Minibinder design against a globin domain from Acrobeloides nanus

The target is the globin family profile domain-containing protein of Acrobeloides nanus, possibly just one domain of it.

Target sequence: MNSLSKYLYNIGERHVKFAARGFKPEYWDIFQDAIEYSLTDHIATLEDFDEKQKADAIAAWRKLALYVITHLKRGFNDLMAKENHHKH

Starting binder: MSEFEKALKEKRKKLLKKIRKRASSPEAYAIPAFIVNVLFSAYLQYYKELKKSSNISEEDIEDFFEDFLEDLDELAEFLIDEILKELEEEER

Here is the predicted structure of the unmutated complex.
């Protein structure tokens, strides 16, 4: 069936083609850190929301960012592990 | 300016225009626009950091980020649509 997790997993798998060109699994963590930093930075500029609304938005966004990165990494890492096992 | 940065700016501009046409209030614009700006700023930072700190050739960096940019654009459109639907449902 759906969904967003399967879509993200497949994107992660398609990124494995870049492993031979130097892309490493830890580079997904760099993207996650960039998202966390960008979120915090942009939240500080919100003027029309009170602190509870900002806190709720941060919590929801952190869950979404973690969800996205987790499934990208799963797709990438699962295929990488399969290919490394096959070649060894 | 790199081709990737040019393409990124173009994608962001189109998403913001889509939000503006669809949003019925300043709040309905601000929230999804925030998402777009957060995501695209983060993606540009990711690009810059990999370009600076990896052994990957500049040509390969461009390929990575142009390829994934299409997926990022689709993800952003999905998030915008979900947010606008929720905002419309919360109005009385």
């Amino acid at each position: 069936m759906n969904s967003l997790s399967k879509y993200l997993y497949n994107i992660g798998e398609r990124h494995v083609k870049f492993a031979a060109r130097g892309f490493k699994p830890e580079y997904w963590d760099i993207f996650q850190d960039a998202i966390e930093y960008s979120l915090t930075d942009h939240i500080a500029t919100l003027e029309d929301f009170d602190e509870k609304q900002k806190a709720d938005a941060i919590a929801a966004w952190r869950k979404l960012a973690l969800y996205v990165i987790t499934h990208l990494k799963r797709g990438f890492n699962d295929l990488m592990a399969k290919e490394n096992h096959h070649k060894h | 300016m790199s081709e990737f940065e040019k393409a990124l700016k173009e994608k962001r501009k189109k998403l913001l225009k889509k939000i503006r046409k669809r949003a019925s209030s300043p709040e309905a614009y601000a929230i999804p626009a925030f998402i777009v700006n957060v995501l695209f700023s983060a993606y540009l930072q990711y690009y810059k950091e990999l370009k600076k700190s990896s052994n990957i050739s500049e040509e390969d960096i461009e390929d990575f980020f142009e390829d994934f940019l299409e997926d990022l654009d689709e993800l952003a459109e999905f998030l915008i649509d979900e947010i606008l639907k929720e905002l419309e449902e919360e109005e009385r």

All structures and binding effects described here come from computation, and none has been measured.

The first variant changes the binder's Gln45 to Arg, Asp71 to Leu and Phe78 to Tyr, and predicted affinity is higher than for the starting design. Arg45, on helix 2, keeps the contact with the target's Ala34 and extends to Tyr37. On helix 3, Leu71 trades the aspartate's contact with target Ile11 and salt bridge to Arg14 for nonpolar contacts with Leu8 and Leu72, while Tyr78 loses hold of target Leu4. Added hydrophobic contact may explain the gain, though no edit can be credited separately. All three carry forward in the current lead.

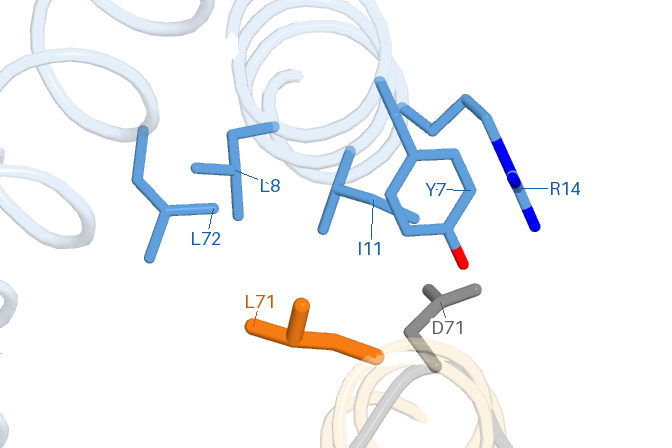
Asp71 to Leu near target Tyr7, Leu8, Ile11, Arg14 and Leu72, with the old side chain gray, the new one orange and the target's residues blue. The close-ups each come from a single predicted structure, whose polar contacts are dashed; the text follows the consensus of the predictions, so the two can differ.

With binder Ser53 to Arg, Asp63 to Asn and Leu72 to Thr, predicted affinity falls sharply. Arg53 finds the target's Ile30, and binder position 72 stays out of contact. Asn63 still touches target Phe18 but, being neutral, gives up the salt bridge to Arg21. That loss may contribute, as may threonine's poorer fit in a helix. The current lead stays.

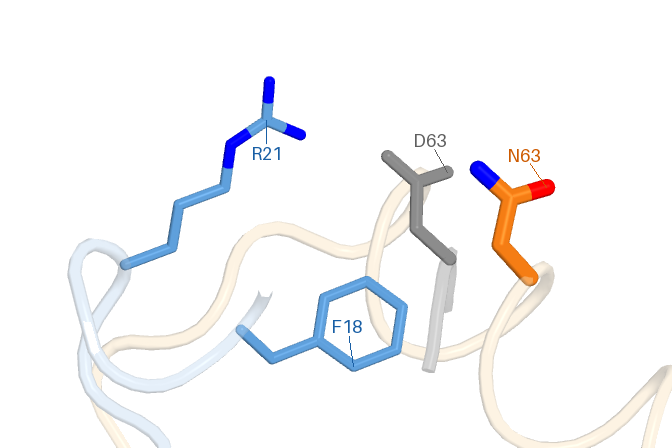
Asp63 to Asn beside target Phe18 and Arg21.

Changing binder Leu75 to Met alone is predicted to be deleterious. Methionine firms up a marginal contact with the target's Val68, but binder Phe68 loses its contact with target Ile11 and its backbone hydrogen bond to His15. In this setting the longer side chain may unsettle its neighbors, and the edit is not kept.

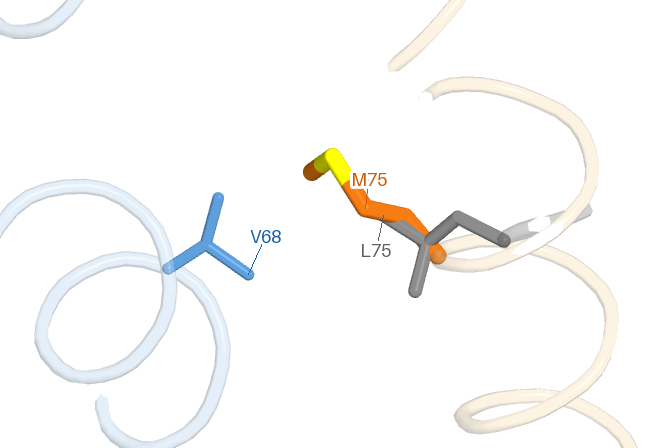
Leu75 to Met beside target Val68.

Predicted affinity is much lower when the binder's Phe64 goes to Leu. The phenylalanine on helix 3 lies among the target's His15, Phe18, Phe23 and Trp28, whereas leucine reaches only Phe18 and Phe23. As the current lead sits, the smaller side chain probably underfills this aromatic cluster. Phe64 is retained.

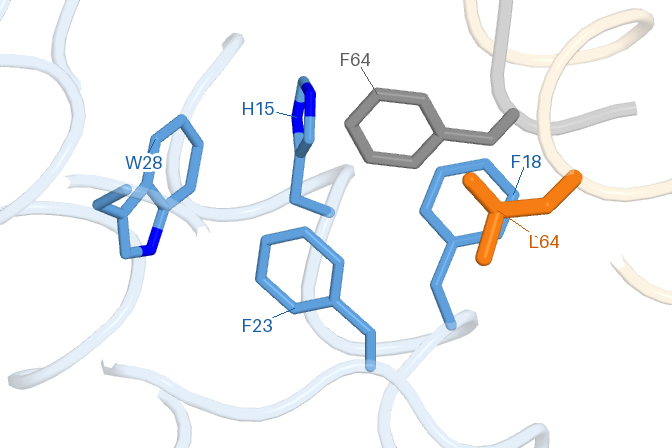
Phe64 to Leu among target His15, Phe18, Phe23 and Trp28.

Binder Tyr43 to Phe, Leu44 to Gly and Phe64 to Leu together are expected to hurt. Phe43 preserves the contact with the target's Phe31, and position 44 touches the target in neither form. Leu64 keeps target His15 and Phe18 but loses Phe23 and Trp28, again suggesting underfilling. The contacts do not explain why the penalty is milder than for Leu64 alone. None of the edits is adopted.

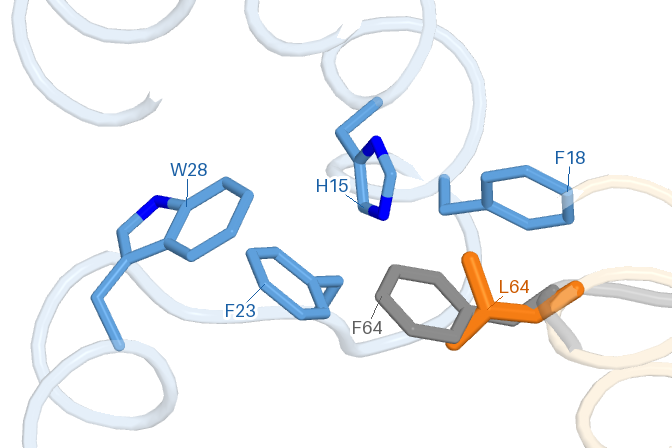
Phe64 to Leu, shown with target His15, Phe18, Phe23 and Trp28.

Taking binder Tyr46 to Ser is predicted to be strongly deleterious. This helix 2 tyrosine rests against the target's Tyr27, Ile30 and Phe31 and hydrogen-bonds to the backbone of Tyr27. Serine retains only Phe31, apparently too short either to cover the patch or to reach that backbone. The current lead keeps its tyrosine.

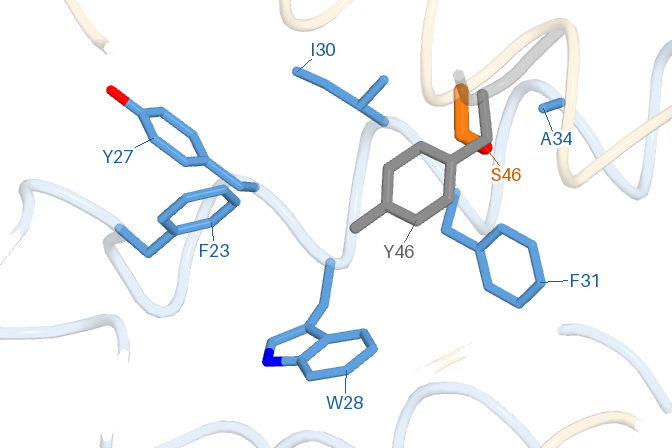
Tyr46 to Ser near target Tyr27, Ile30 and Phe31.

For binder Ile35 to Leu, Tyr46 to Phe and Leu50 to Ile, predicted affinity is lower. Leu35 still meets the target's Trp61, and Ile50 still meets Tyr27. Phe46 preserves the ring contacts but has no hydroxyl to bond to the target backbone. The missing bond is a plausible cause, although the other edits could share the cost. The variant is set aside.

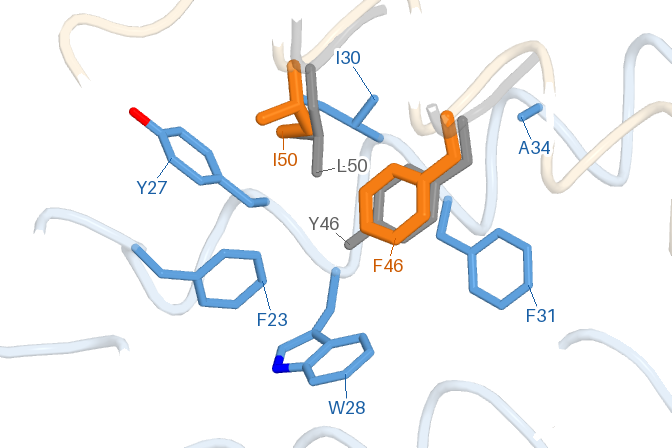
Tyr46 to Phe and Leu50 to Ile near target Tyr27, Ile30 and Phe31.

The next variant takes binder Asp60 to Glu, Phe68 to Met and Leu75 to Met, and predicted affinity rises. The binder shifts on the target, and Glu60 leaves the salt bridge that aspartate made with target Arg21. Where Phe68 touched target Ile11, His15, Trp28, Phe31 and Leu72, Met68 lies against His15, Phe18 and Phe23. Met75 now reaches target Leu8 and Leu72. Since Met75 alone was unfavorable, the gain probably depends on its companions, with flexible methionines perhaps letting helix 3 settle differently. This becomes the current lead.

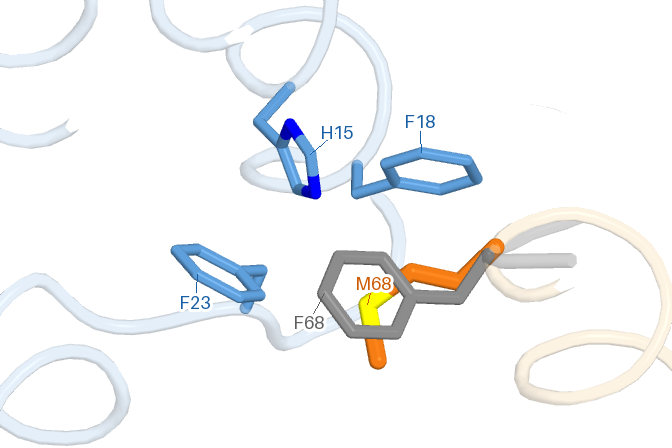
Phe68 to Met with target His15, Phe18 and Phe23, the old binder laid onto the new pose.

Binder Phe34 to Val, Arg45 to Glu and Phe64 to Trp bring a steep fall in predicted affinity. Val34 still touches the target's His42 and Trp61 but no longer Leu39 or Ile43. Glu45 loses target Tyr37 and only grazes Ala34. Trp64 trades target Phe18 for Tyr27 and a hydrogen bond to the backbone of Arg21. Thinner packing along helix 2 may outweigh that new bond, though the edits cannot be separated. All are dropped.

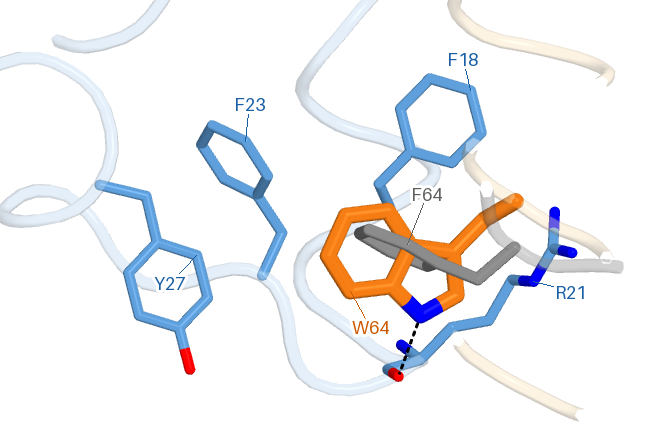
Phe64 to Trp near target Phe18, Arg21, Phe23 and Tyr27.

Changing binder Asp67 to Ala is expected to hurt considerably. Alanine keeps the contact with the target's Phe18 but cannot form the salt bridge to Arg21. With position 60 no longer engaging that arginine, this charge pair is probably especially valuable, and Asp67 stays.

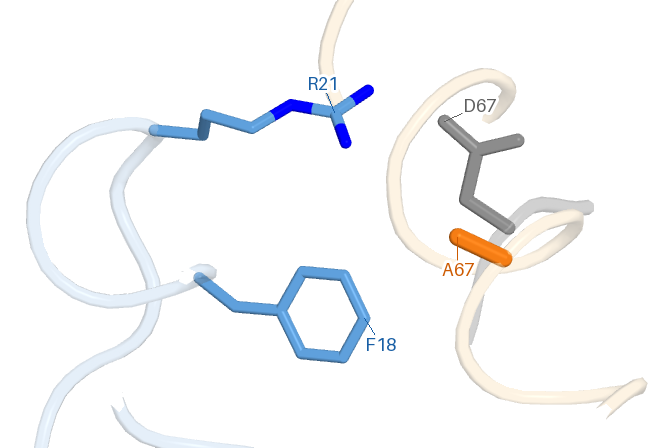
Asp67 to Ala beside target Phe18 and Arg21.

When binder Ala42 goes to Tyr, predicted affinity is far lower. Alanine sits close against the target's Ala34 and Ile35, while the tyrosine variant cannot be placed reliably on the target. A large ring likely has no room between the helices here. The current lead is unchanged.

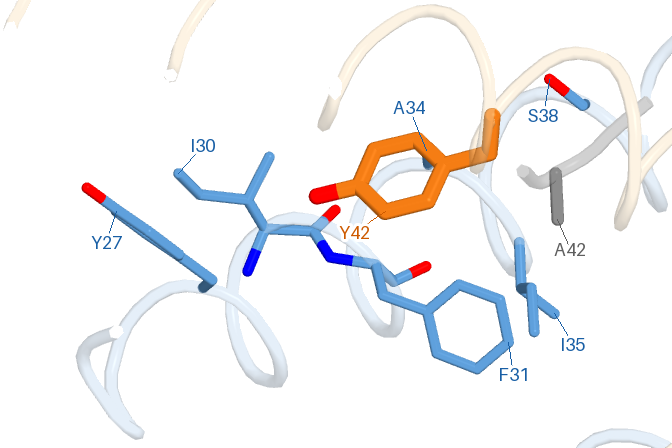
Ala42 to Tyr near target Phe31, Ala34, Ile35 and Ser38.

Predicted affinity falls a long way with binder Glu74 to Lys. The glutamate forms a salt bridge with the target's Arg14, and its backbone hydrogen-bonds to Tyr7. Lysine merely rests against Tyr7, and the binder shifts position. Putting a positive charge near an arginine plausibly turns attraction into repulsion, and Glu74 is retained.

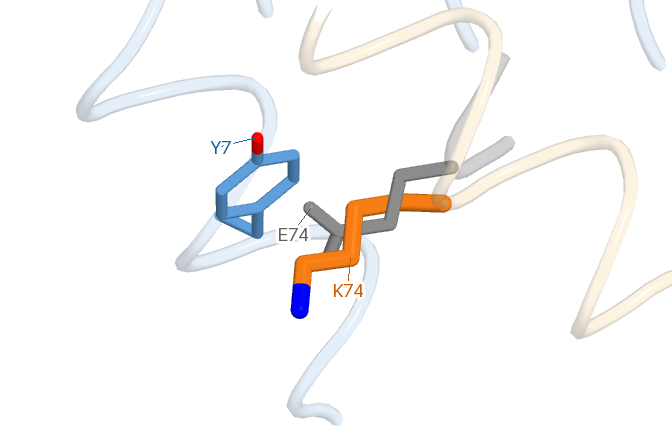
Glu74 to Lys beside target Tyr7, the old binder laid onto the new pose.

Combining binder Tyr43 to Phe, Tyr46 to Glu and Phe64 to Leu is predicted to be highly deleterious. The modelled complex is too uncertain to give new contacts. Glu46 is a reasonable suspect, since it puts a charge where a ring covered the target's Tyr27, Ile30 and Phe31, but its effect is not isolated. The variant is discarded.

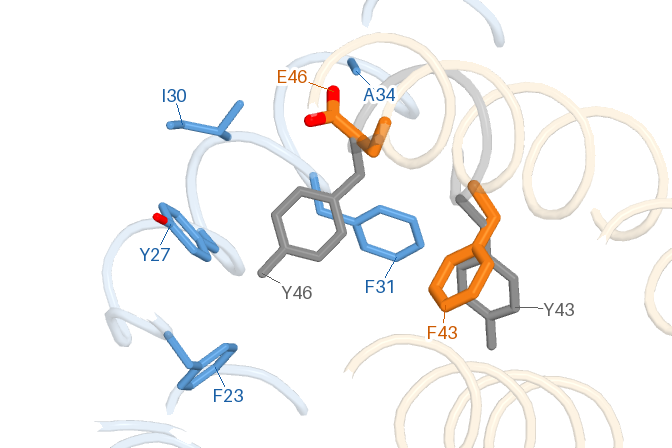
Tyr46 to Glu and Tyr43 to Phe near target Tyr27, Ile30 and Phe31.

Binder Phe64 to Leu, made alone on the current lead, is predicted to be beneficial. Leucine keeps the target's Phe18 and Arg21 and lets go of Phe23, while binder Leu71 gains contact with Phe18. The same edit was costly earlier, but in the shifted pose Phe64 had already left target His15 and Trp28, and binder Met68 now covers His15 and Phe23. A smaller residue may therefore sacrifice little and let helix 3 sit closer. Leu64 joins the current lead.

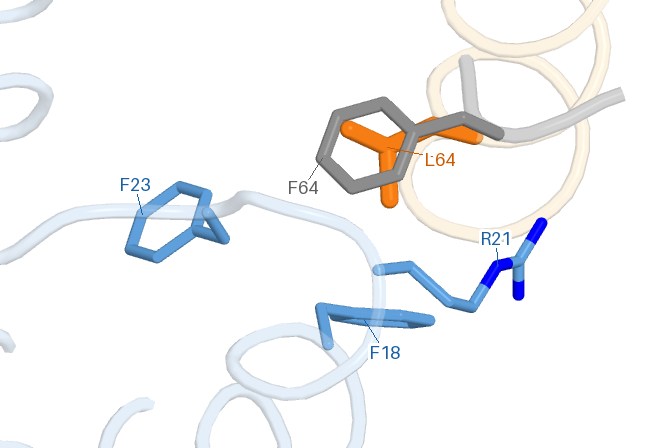
Phe64 to Leu near target Phe18, Arg21 and Phe23.

With binder Asp67 to Trp, predicted affinity is lower. Tryptophan touches the target's Phe18, as aspartate did, but the salt bridge to Arg21 disappears. Together with the alanine result, this suggests that the position needs charge more than bulk. The edit is not carried forward.

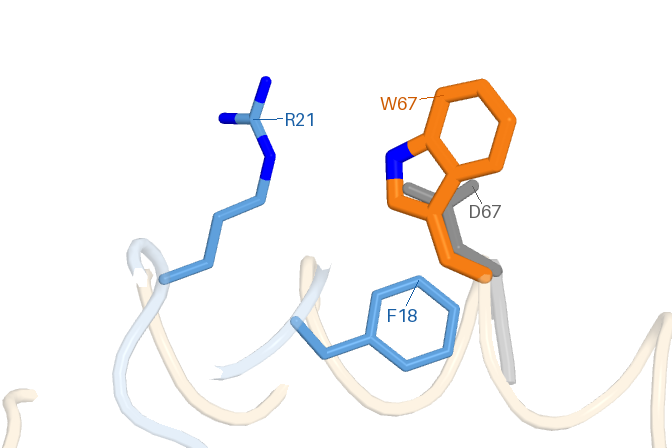
Asp67 to Trp beside target Phe18 and Arg21.

Binder Leu39 to Ile, Tyr43 to Asn and Tyr78 to Arg are together expected to hurt. Position 39 loses a faint contact with the target's Ile35, Asn43 only brushes Phe31, and Arg78 keeps Tyr7 but loses Leu4. Replacing both rings with more polar side chains probably leaves hydrophobic surface less well covered. The current lead stands.

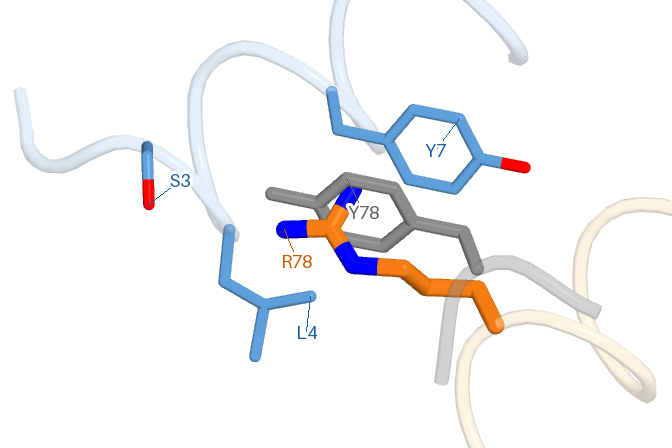
Tyr78 to Arg near target Ser3, Leu4 and Tyr7.

Changing binder Leu50 to Val is predicted to be about neutral. Valine maintains the contacts with the target's Tyr27 and Ile30, so this spot seems to tolerate a smaller hydrophobic residue. Binder Tyr46 loses its hydrogen bond without evident cost, which cautions against blaming that bond alone for the earlier Phe46 result. Leu50 stays.

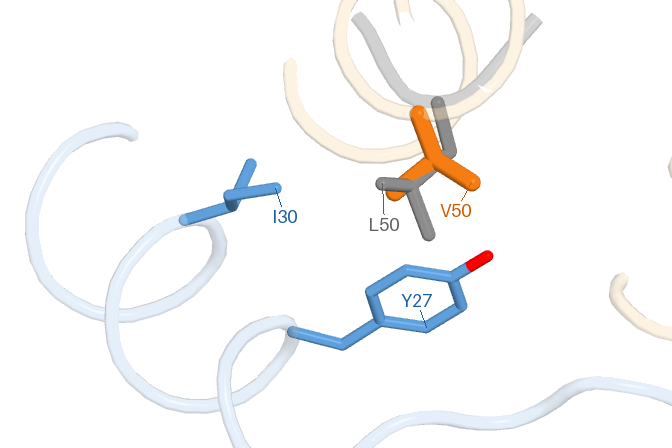
Leu50 to Val beside target Tyr27 and Ile30.

The best design overall carries Gln45 to Arg, Asp60 to Glu, Phe64 to Leu, Phe68 to Met, Asp71 to Leu, Leu75 to Met and Phe78 to Tyr. Its predicted affinity is much higher than that of the starting design, and its interface is modelled with confidence.

Final binder: MSEFEKALKEKRKKLLKKIRKRASSPEAYAIPAFIVNVLFSAYLRYYKELKKSSNISEEEIEDLFEDMLELLDEMAEYLIDEILKELEEEER

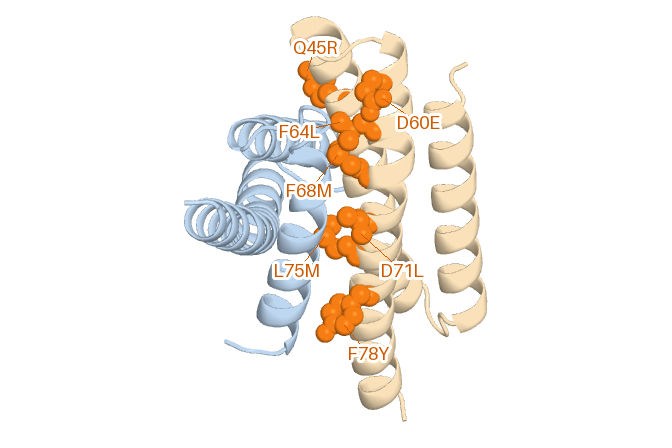
The final complex, with the target pale blue, the binder pale orange and the side chains that differ from the start as orange spheres.

The predictions favor a binder that lays two largely hydrophobic helical faces against this target. On helix 2, they favor tyrosine at 46 over the target's Tyr27, Ile30 and Phe31, a small residue at 42 against Ala34 and Ile35, and leucine or valine at 50. Binder Phe34, Tyr43 and Arg45 cover further surface from target Phe31 to Trp61, although they were only varied alongside other edits.

On helix 3, the favored set is Leu64, Met68, Leu71 and Met75, spanning the target's Leu8, His15, Phe18, Phe23 and Leu72, with Tyr78 against Leu4 and Tyr7. Acidic residues at binder positions 67 and 74 pair with target Arg21 and Arg14. The predictions argue against removing or reversing those charges, adding bulk at 42, or giving up the ring at 46. They also disfavor Leu64 or Met75 in the original Phe68 setting, so the helix 3 residues are best chosen together.